Client: Which surface of the target does the binder cover?

Consultant: A mostly loop-built patch on the chi subunit of DNA polymerase III from Pseudomonadota, with aromatic side chains, prolines and accessible backbone. The binder meets it with its first helix and a late loop. All structures and outcomes here are computed, with no binding measured.

Client: The target sequence is MSKSPLEIRFYHLITTPLEKALPKLLEKIIAQGRRVLILTDSEEQTESLAIQLWTYHPNAFLPHGTHKDGHEKEQPIFLTSLEENPNDAEILIVLNGKHPKFIETFKQVFYVFEDMESTKKTSAAELWENYQSKPYLLSYWMQKSDGSWEKTKEKTS

The starting binder, our first template, is SRRFRRELKRTIHEAEIELMALRRELGDSPEYREIERETERELERNNDIFERFFGWRLPLLFLR

Computed backbone of the complex, before any changes:
């Protein structure tokens, strides 16, 4: 039987830094009961984000882990700089701006980057073009000044 | 404090994933049920402490 096509979204941050936008995205995903893998730039970013996700808002709770925490299979959110899926996540958040080799093992993939990250912005444009020939569902979202998201382009077939 | 809030959130999460990992290992056995009951009491106590200090309760994973 055919399976649903991979959905890829590009989230182009304009007005808020990654450290504020990422927790809001994660809150929506966790509310759906879905598991997430976050592919970071480096182990330094992995450690920094893991700390920030505990403290980003006093009234919020985003339970998560890294390799240092163990029990990977039970983690609803797992952060790593390696292309691995130890928590059996169906959603991948890509922070390093690169095409991951294991991308098709996920149901949804979100590329998240800030406008001032010129290399990642250029890579996103190249990935958008390269994905046109694939059977992927694509959408590109730009953040408006009020923090809300606007879909600026898409590919539905 | 911000550090105390972080560490209490982490402690509660660690207990939850340990219980979930144990369920995977032992199944729904009498041994698991006893540990689950003890762990749930500990989690409730820790969440009571969290609420007393911060004014709201953490949504526990196995209650979601």
């Amino acid at each position: 039987m055919s399976k649903s096509p991979l959905e890829i979204r590009f989230y182009h941050l304009i007005t808020t830094p990654l450290e504020k936008a990422l927790p809001k995205l994660l809150e929506k995903i966790i509310a759906q009961g879905r598991r997430v893998l976050i592919l970071t730039d480096s182990e330094e970013q992995t450690e920094s984000l893991a700390i920030q996700l505990w403290t980003y808002h006093p009234n919020a709770f985003l339970p998560h882990g890294t390799h240092k925490d163990g029990h990977e299979k039970e983690q609803p959110i797992f952060l790593t700089s390696l292309e691995e899926n130890p928590n059996d996540a169906e959603i991948l958040i890509v922070l390093n701006g690169k095409h991951p080799k294991f991308i098709e093992t996920f149901k949804q993939v979100f590329y998240v980057f800030e406008d001032m990250e010129s290399t990642k912005k250029t890579s996103a444009a190249e990935l958008w073009e390269n994905y046109q020939s694939k059977p992927y569902l694509l959408s590109y979202w730009m953040q408006k000044s009020d923090g809300s998201w606007e879909k600026t382009k898409e590919k539905t077939s | 404090s911000r550090r105390f809030r972080r560490e209490l959130k982490r402690t509660i999460h660690e207990a939850e994933i340990e219980l979930m990992a144990l369920r995977r290992e032992l199944g729904d056995s009498p041994e698991y049920r006893e540990i689950e009951r003890e762990t749930e009491r500990e989690l409730e106590r820790n969440n009571d402490i969290f609420e007393r200090f911060f004014g709201w309760r953490l949504p526990l994973l196995f209650l979601r």

All substitutions are in the binder. Take Lys9 to Asp with Ile17 to Trp. Lys9 hydrogen-bonds to the target's backbone at Trp54, His57 and Ala60, while Ile17 rests against its His71, Glu74 and Gln75. Gain, loss or no change?

Consultant: A large predicted loss, with no reliable binding pose. Aspartate cannot donate hydrogen bonds to backbone carbonyls as lysine does, and tryptophan may be too bulky. The template stays.

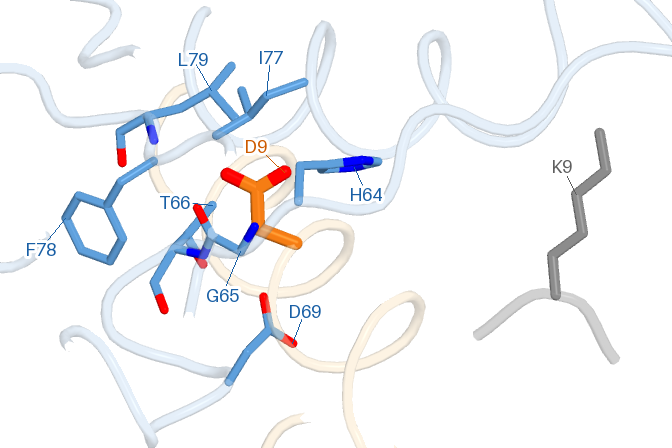
Lys9 to Asp, overlaid on the template's pose near target His64, Thr66 and Asp69, with the old side chain gray, the new orange and target residues blue. Throughout, dashed lines are the polar contacts of just the one model drawn; a bond that most other predictions lack is treated as absent in the text.

Client: Arg6 lies against target Trp54 and Thr55; Arg10 touches Trp54 and forms a salt bridge with Asp69. Is Arg6 to Val with Arg10 to Lys harmful or helpful?

Consultant: Helpful, the prediction suggests, so this becomes the template. Both new residues touch Trp54, though the salt bridge goes. Binder Lys9 trades its backbone bond at Trp54 for one at Pro58. Smaller side chains may fit better around the tryptophan.

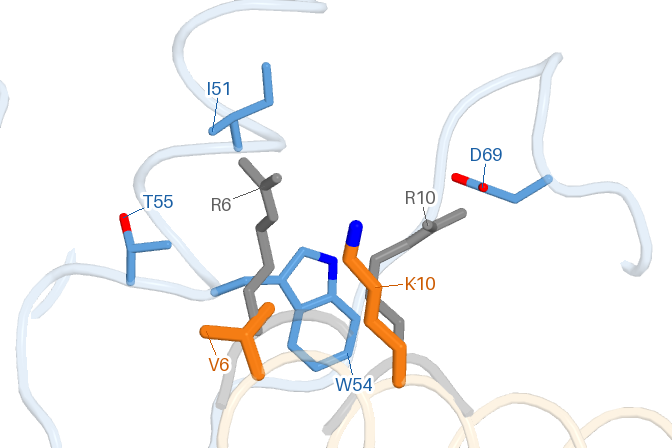
Arg6 to Val and Arg10 to Lys, with target Trp54, Thr55 and Asp69.

Client: What do Lys10 to Arg, Glu14 to Arg, Ile17 to Phe and Leu61 to Gly together do to affinity? Lys10 touches target Trp54, Ile17 meets His71 and Glu74, and Leu61 covers Pro63 and Pro76. Glu14 has no lasting contact.

Consultant: They sharply reduce predicted affinity, leaving no dependable pose. Glycine removes the side chain covering the prolines, and another aromatic at 17 may crowd the interface, but the causes can't be separated.

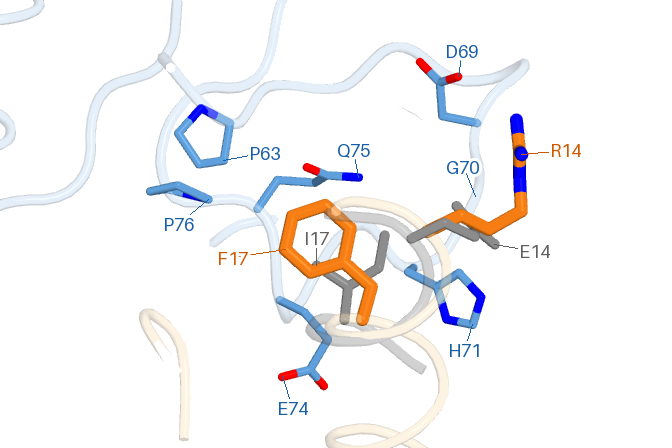
Ile17 to Phe and Glu14 to Arg, with target Asp69, His71, Glu74 and Gln75.

Client: Should Lys9 to Tyr with Glu18 to Ala go into affinity maturation? Lys9 touches target Trp54 and Phe61 and bonds to the Pro58 and Ala60 backbone; Glu18 touches His71.

Consultant: No; predicted binding is badly undermined, and the binder's placement becomes uncertain. A rigid tyrosine ring probably cannot reach those carbonyls as a flexible lysine does.

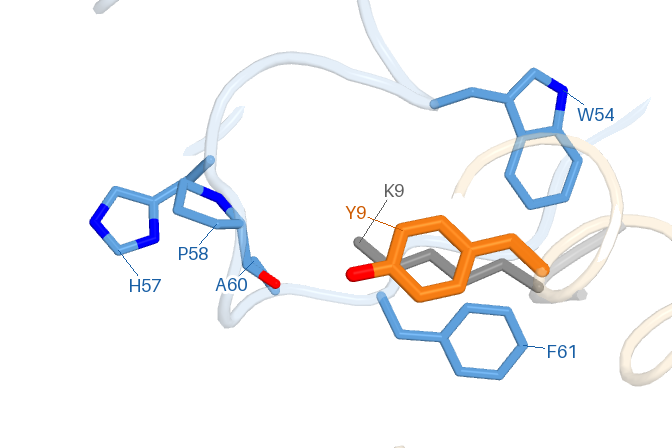
Lys9 to Tyr, with target Trp54, Pro58, Ala60 and Phe61.

Client: Binder Phe50, in the second helix, has no regular target contact, and binder Leu58 leans on target Phe61. True or false: Phe50 to Leu with Leu58 to Val strengthens binding.

Consultant: True, predicted binding improves, and both are kept. Val58 still meets Phe61, while Leu50 stays off the target. Binder Arg2 gains contact with Pro58, Arg5 bonds to Asn59 and Val6 reaches Thr55, though Trp56 loses a bond to Asn59. The binder may settle differently; the substituted residues' own contacts don't explain the gain.

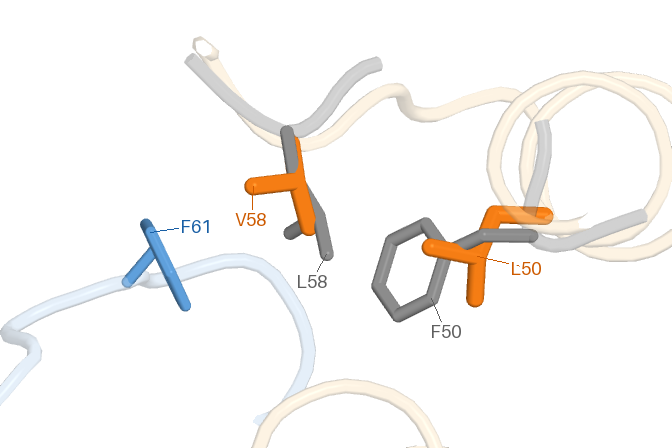
Leu58 to Val and Phe50 to Leu, with target Phe61.

Client: What are Met20 to Leu, Phe53 to Glu, Trp56 to Gln and Phe62 to Ser likely to do to binding? Met20 touches target Glu74. Trp56 bonds to the Asn59 backbone and lies along Asn59, Ala60 and Phe61. Neither phenylalanine holds a contact.

Consultant: Likely enhance it, as modelled; all carry forward. Leu20 still touches Glu74, and Gln56 keeps the backbone bond while touching only Asn59. Binder Arg5 gains a bond to the Pro58 backbone, although Arg2 leaves Pro58 and Lys9 loses bonds at Trp54 and His57. Perhaps position 56 needs a hydrogen bond more than a large ring.

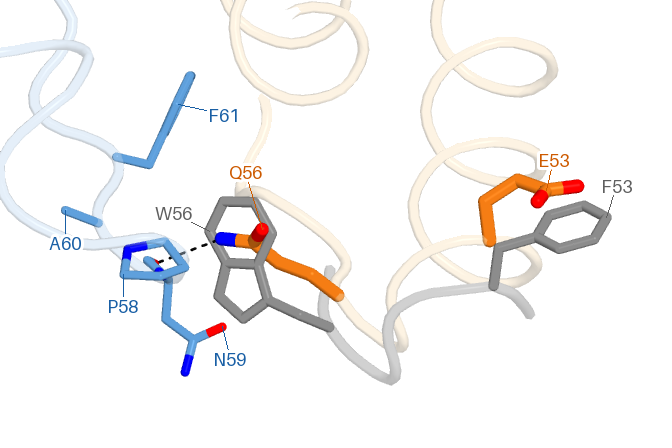
Trp56 to Gln and Phe53 to Glu, with target Asn59, Ala60 and Phe61.

Client: Next come Val6 to Ser, Lys9 to Thr, Ala21 to Arg and Val58 to Leu. Val6 touches target Trp54, Lys9 bonds to the Pro58 and Ala60 backbone, Ala21 meets His71 and Glu74, and Val58 touches Phe61. Gain, loss or no change?

Consultant: A heavy predicted loss, without a credible pose. Threonine is probably too short to replace lysine's bonds, and arginine may not fit where alanine sat.

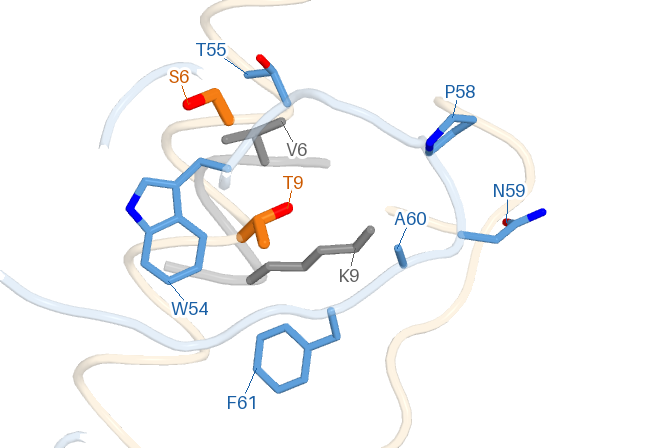
Lys9 to Thr and Val6 to Ser, with target Trp54, Pro58, Ala60 and Phe61.

Client: Are Arg5 to Gln, Glu14 to Arg, Ala15 to Asp and Glu16 to Asp harmful or helpful together? Only Arg5 has steady contacts, lying on target Pro58 and bonding to its backbone and to Asn59.

Consultant: Helpful in the prediction, giving a new template. Gln5 keeps both bonds, suggesting they need no positive charge. The others remain off the target, and binder His13 loses a bond to the His64 backbone. The contacts offer no clear reason for the improvement.

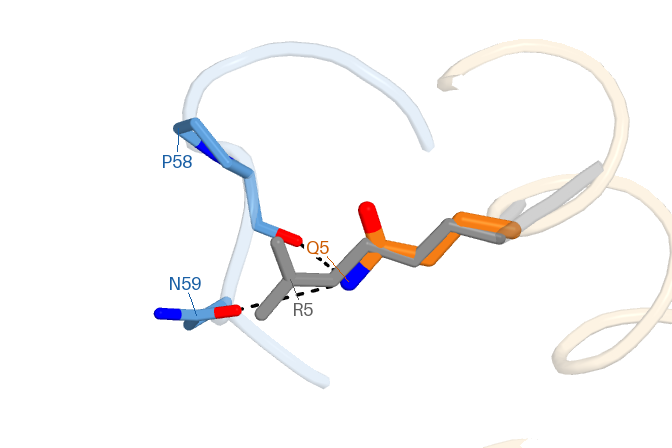
Arg5 to Gln, with target Pro58 and Asn59.

Client: His13 sits against target Trp54 and Pro63 and bonds to Gln75. Leu20 touches Glu74, Ala21 touches His71, and Gln56 bonds to the Asn59 backbone. What happens to affinity with His13 to Met, Leu20 to Arg, Ala21 to Tyr and Gln56 to Leu?

Consultant: It is predicted to fall steeply, and no trustworthy pose emerges. Methionine and leucine give up polar groups that made hydrogen bonds, and tyrosine may crowd His71. Any of these could contribute.

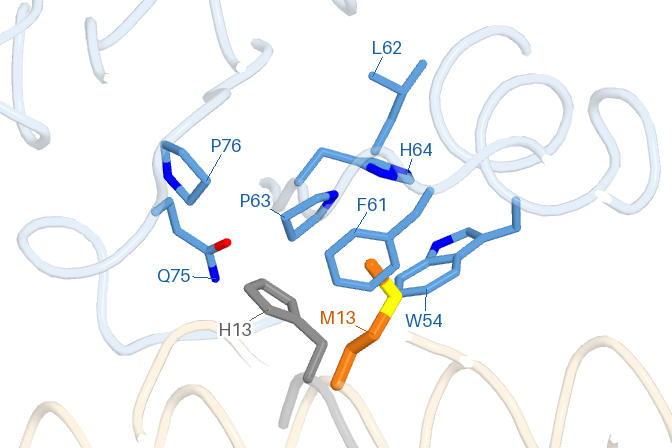
His13 to Met, with target Trp54, Pro63 and Gln75.

Client: Should Val6 to Arg with Lys10 to Arg go into maturation? Both current residues touch target Trp54, and Val6 also meets Thr55.

Consultant: No; the pair is expected to weaken binding. The arginines touch the same residues, without restoring the Asp69 salt bridge. This reverses the earlier pair of substitutions and supports valine with lysine, perhaps because two bulky, flexible cations are costly to hold there.

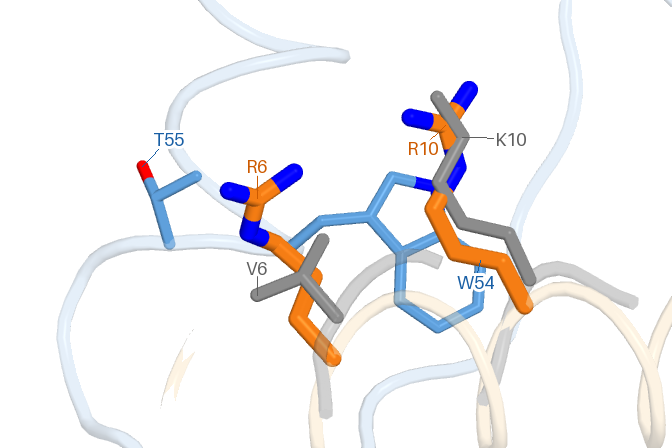
Val6 to Arg and Lys10 to Arg, with target Trp54 and Thr55.

Client: True or false: Lys9 to Ile, Lys10 to Phe, Ala21 to His and Phe54 to Gln together strengthen binding. Lys9 bonds to the target's Pro58 and Ala60 backbone, Lys10 touches Trp54, Ala21 touches His71, and binder Phe54 grazes Asn59.

Consultant: False; predicted binding gets much weaker, with no settled pose. Isoleucine cannot make lysine's bonds, and position 21 is again enlarged, though neither change is isolated.

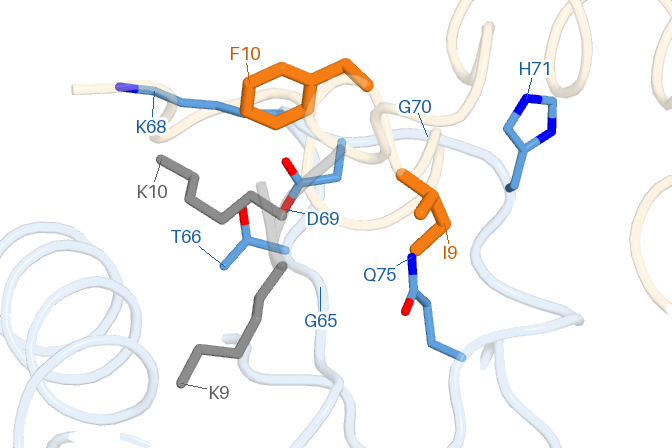
Lys9 to Ile and Lys10 to Phe, overlaid on the template's pose near target Thr66, Asp69 and His71.

Client: What's the likely effect of Gln5 to Met, Glu18 to Ala, Leu20 to Ile and Arg24 to Thr? Gln5 bonds to target Pro58 and Asn59, Glu18 brushes His71, and Leu20 touches Glu74. Arg24 lies against Lys73 and forms a salt bridge with Glu74.

Consultant: Likely diminished binding, by the prediction. Ala18 and Ile20 touch their predecessors' partners, but Met5 merely rests on Pro58 and Thr24 loses touch with the target. Binder Gln56 rearranges its bonds around Pro58 and Asn59, apparently without making up for the lost polar contacts.

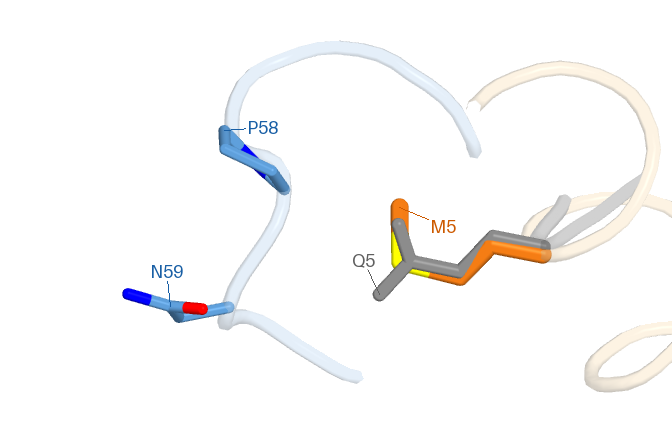
Gln5 to Met, with target Pro58 and Asn59.

Client: Consider Lys9 to His, Arg24 to Leu, Phe54 to Tyr and Gln56 to Met. Lys9 and Gln56 bond to the target's backbone, Arg24 pairs with Glu74, and binder Phe54 skims Asn59. Gain, loss or no change?

Consultant: A large predicted loss. His9 touches target Trp54 and Phe61, Leu24 touches Glu74, Met56 touches Asn59, and Tyr54 still only skims it. The backbone bonds and salt bridge are gone, as is Gln5's bond to Asn59. Packing alone seems a poor replacement.

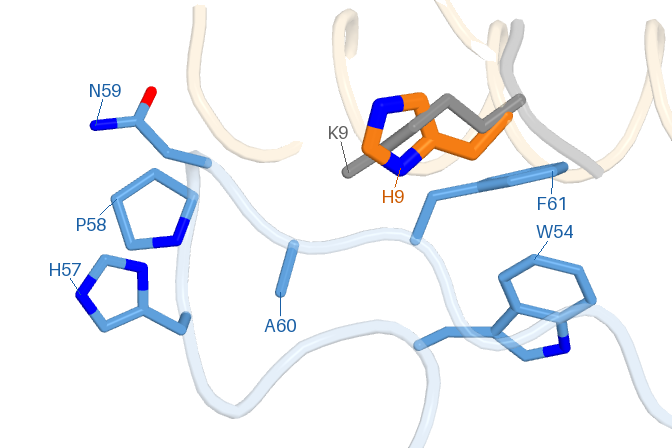
Lys9 to His, with target Trp54, Pro58, Ala60 and Phe61.

Client: Arg2 just reaches target Pro58, Lys10 touches Trp54, Arg24 pairs with Glu74, and binder Pro59 rests on Phe61. Are Arg2 to Glu, Lys10 to Asn, Arg24 to Ile and Pro59 to Val harmful or helpful?

Consultant: Very harmful, apparently: the prediction finds no convincing pose. Isoleucine cannot form the salt bridge, and losing proline may loosen the binder's loop, though the blame could lie elsewhere in the set.

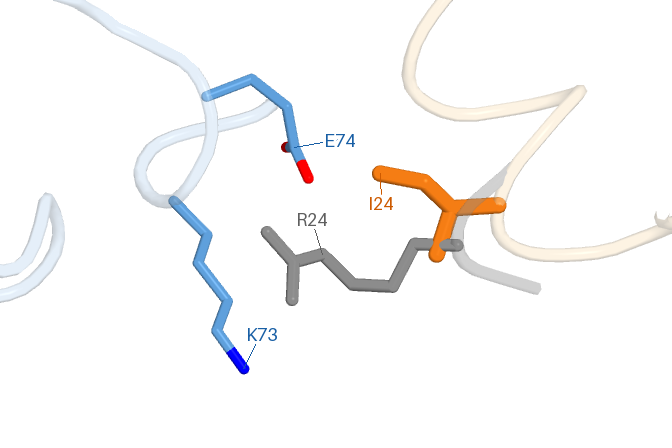
Arg24 to Ile, with target Lys73 and Glu74.

Client: What do Arg2 to Glu, Leu22 to Ala and Arg64 to Gln do to affinity? Arg2 has that glancing contact with target Pro58; the others have no stable partner.

Consultant: They raise predicted affinity and join the template. Glu2 now sits against Pro58, while Ala22 and Gln64 stay off the target. Glutamate near a helix's beginning may also stabilize it. It seems unlikely to have caused the previous failure alone, but can't take sole credit here.

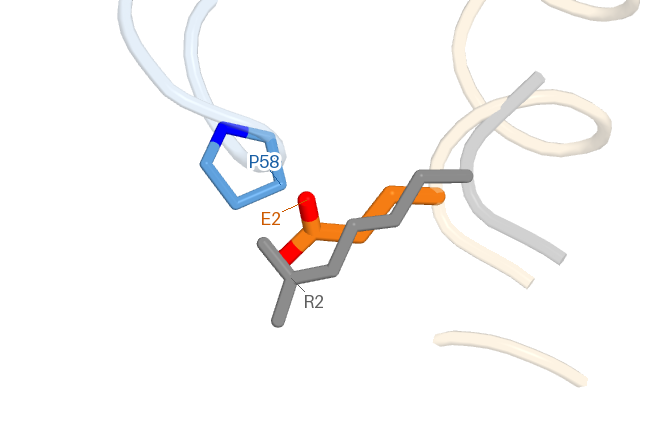
Arg2 to Glu, with target Pro58.

Client: Should Glu2 to Leu with Lys9 to Met go into maturation? Glu2 touches target Pro58; Lys9 touches Phe61 and bonds to the Pro58 and Ala60 backbone.

Consultant: No; it seems to undermine modelled binding. Leu2 loses contact, and binder Gln5 lets go of Pro58. Met9 lies against Trp54 and Phe61 without the backbone bonds. Methionine resembles lysine in shape, which suggests the missing amino group matters.

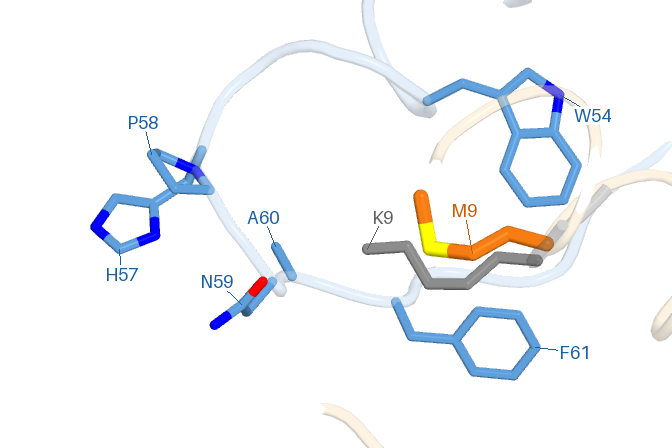
Lys9 to Met, with target Trp54, Pro58, Ala60 and Phe61.

Client: Which design comes out best?

Consultant: The template that gained Glu2, Ala22 and Gln64. It is predicted to bind far better than the start, with a confidently modelled interface: SERFQVELKKTIHRDDIELLAARRELGDSPEYREIERETERELERNNDILEREFGQRVPLLSLQ

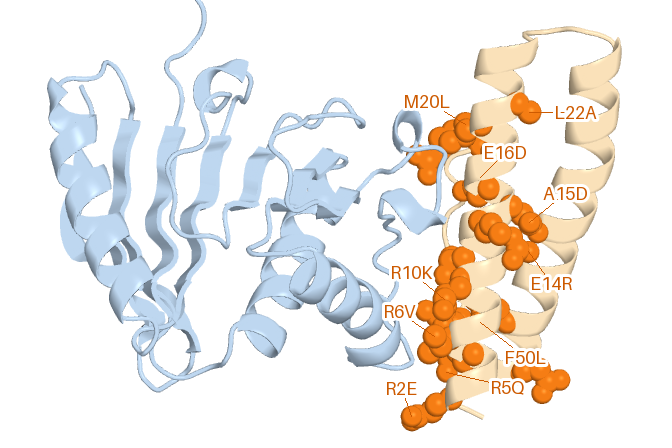
The final complex, with the target pale blue, the binder pale orange and side chains that differ from the start as orange spheres.

Client: So what does this target want from a binder?

Consultant: The predictions favor hydrogen-bond donors facing the target's loop from Pro58 to Ala60: lysine at binder position 9, and glutamine at 5 and 56. Around target Trp54 they favor Val6, Lys10 and His13, which also bonds to Gln75. Further along, compact Ile17 and Ala21 meet target His71, while Leu20 touches Glu74 and Arg24 forms a salt bridge with it. In the binder's loop, nonpolar Val58 and Pro59 cover target Phe61, and Leu61 covers Pro76.

They disfavor replacing Lys9 or Arg24, enlarging positions 17 or 21, pairing arginines at 6 and 10, and trading hydrogen-bonding side chains for greasy ones. Every design changed several residues at once, so these preferences are inferences, best supported for Lys9.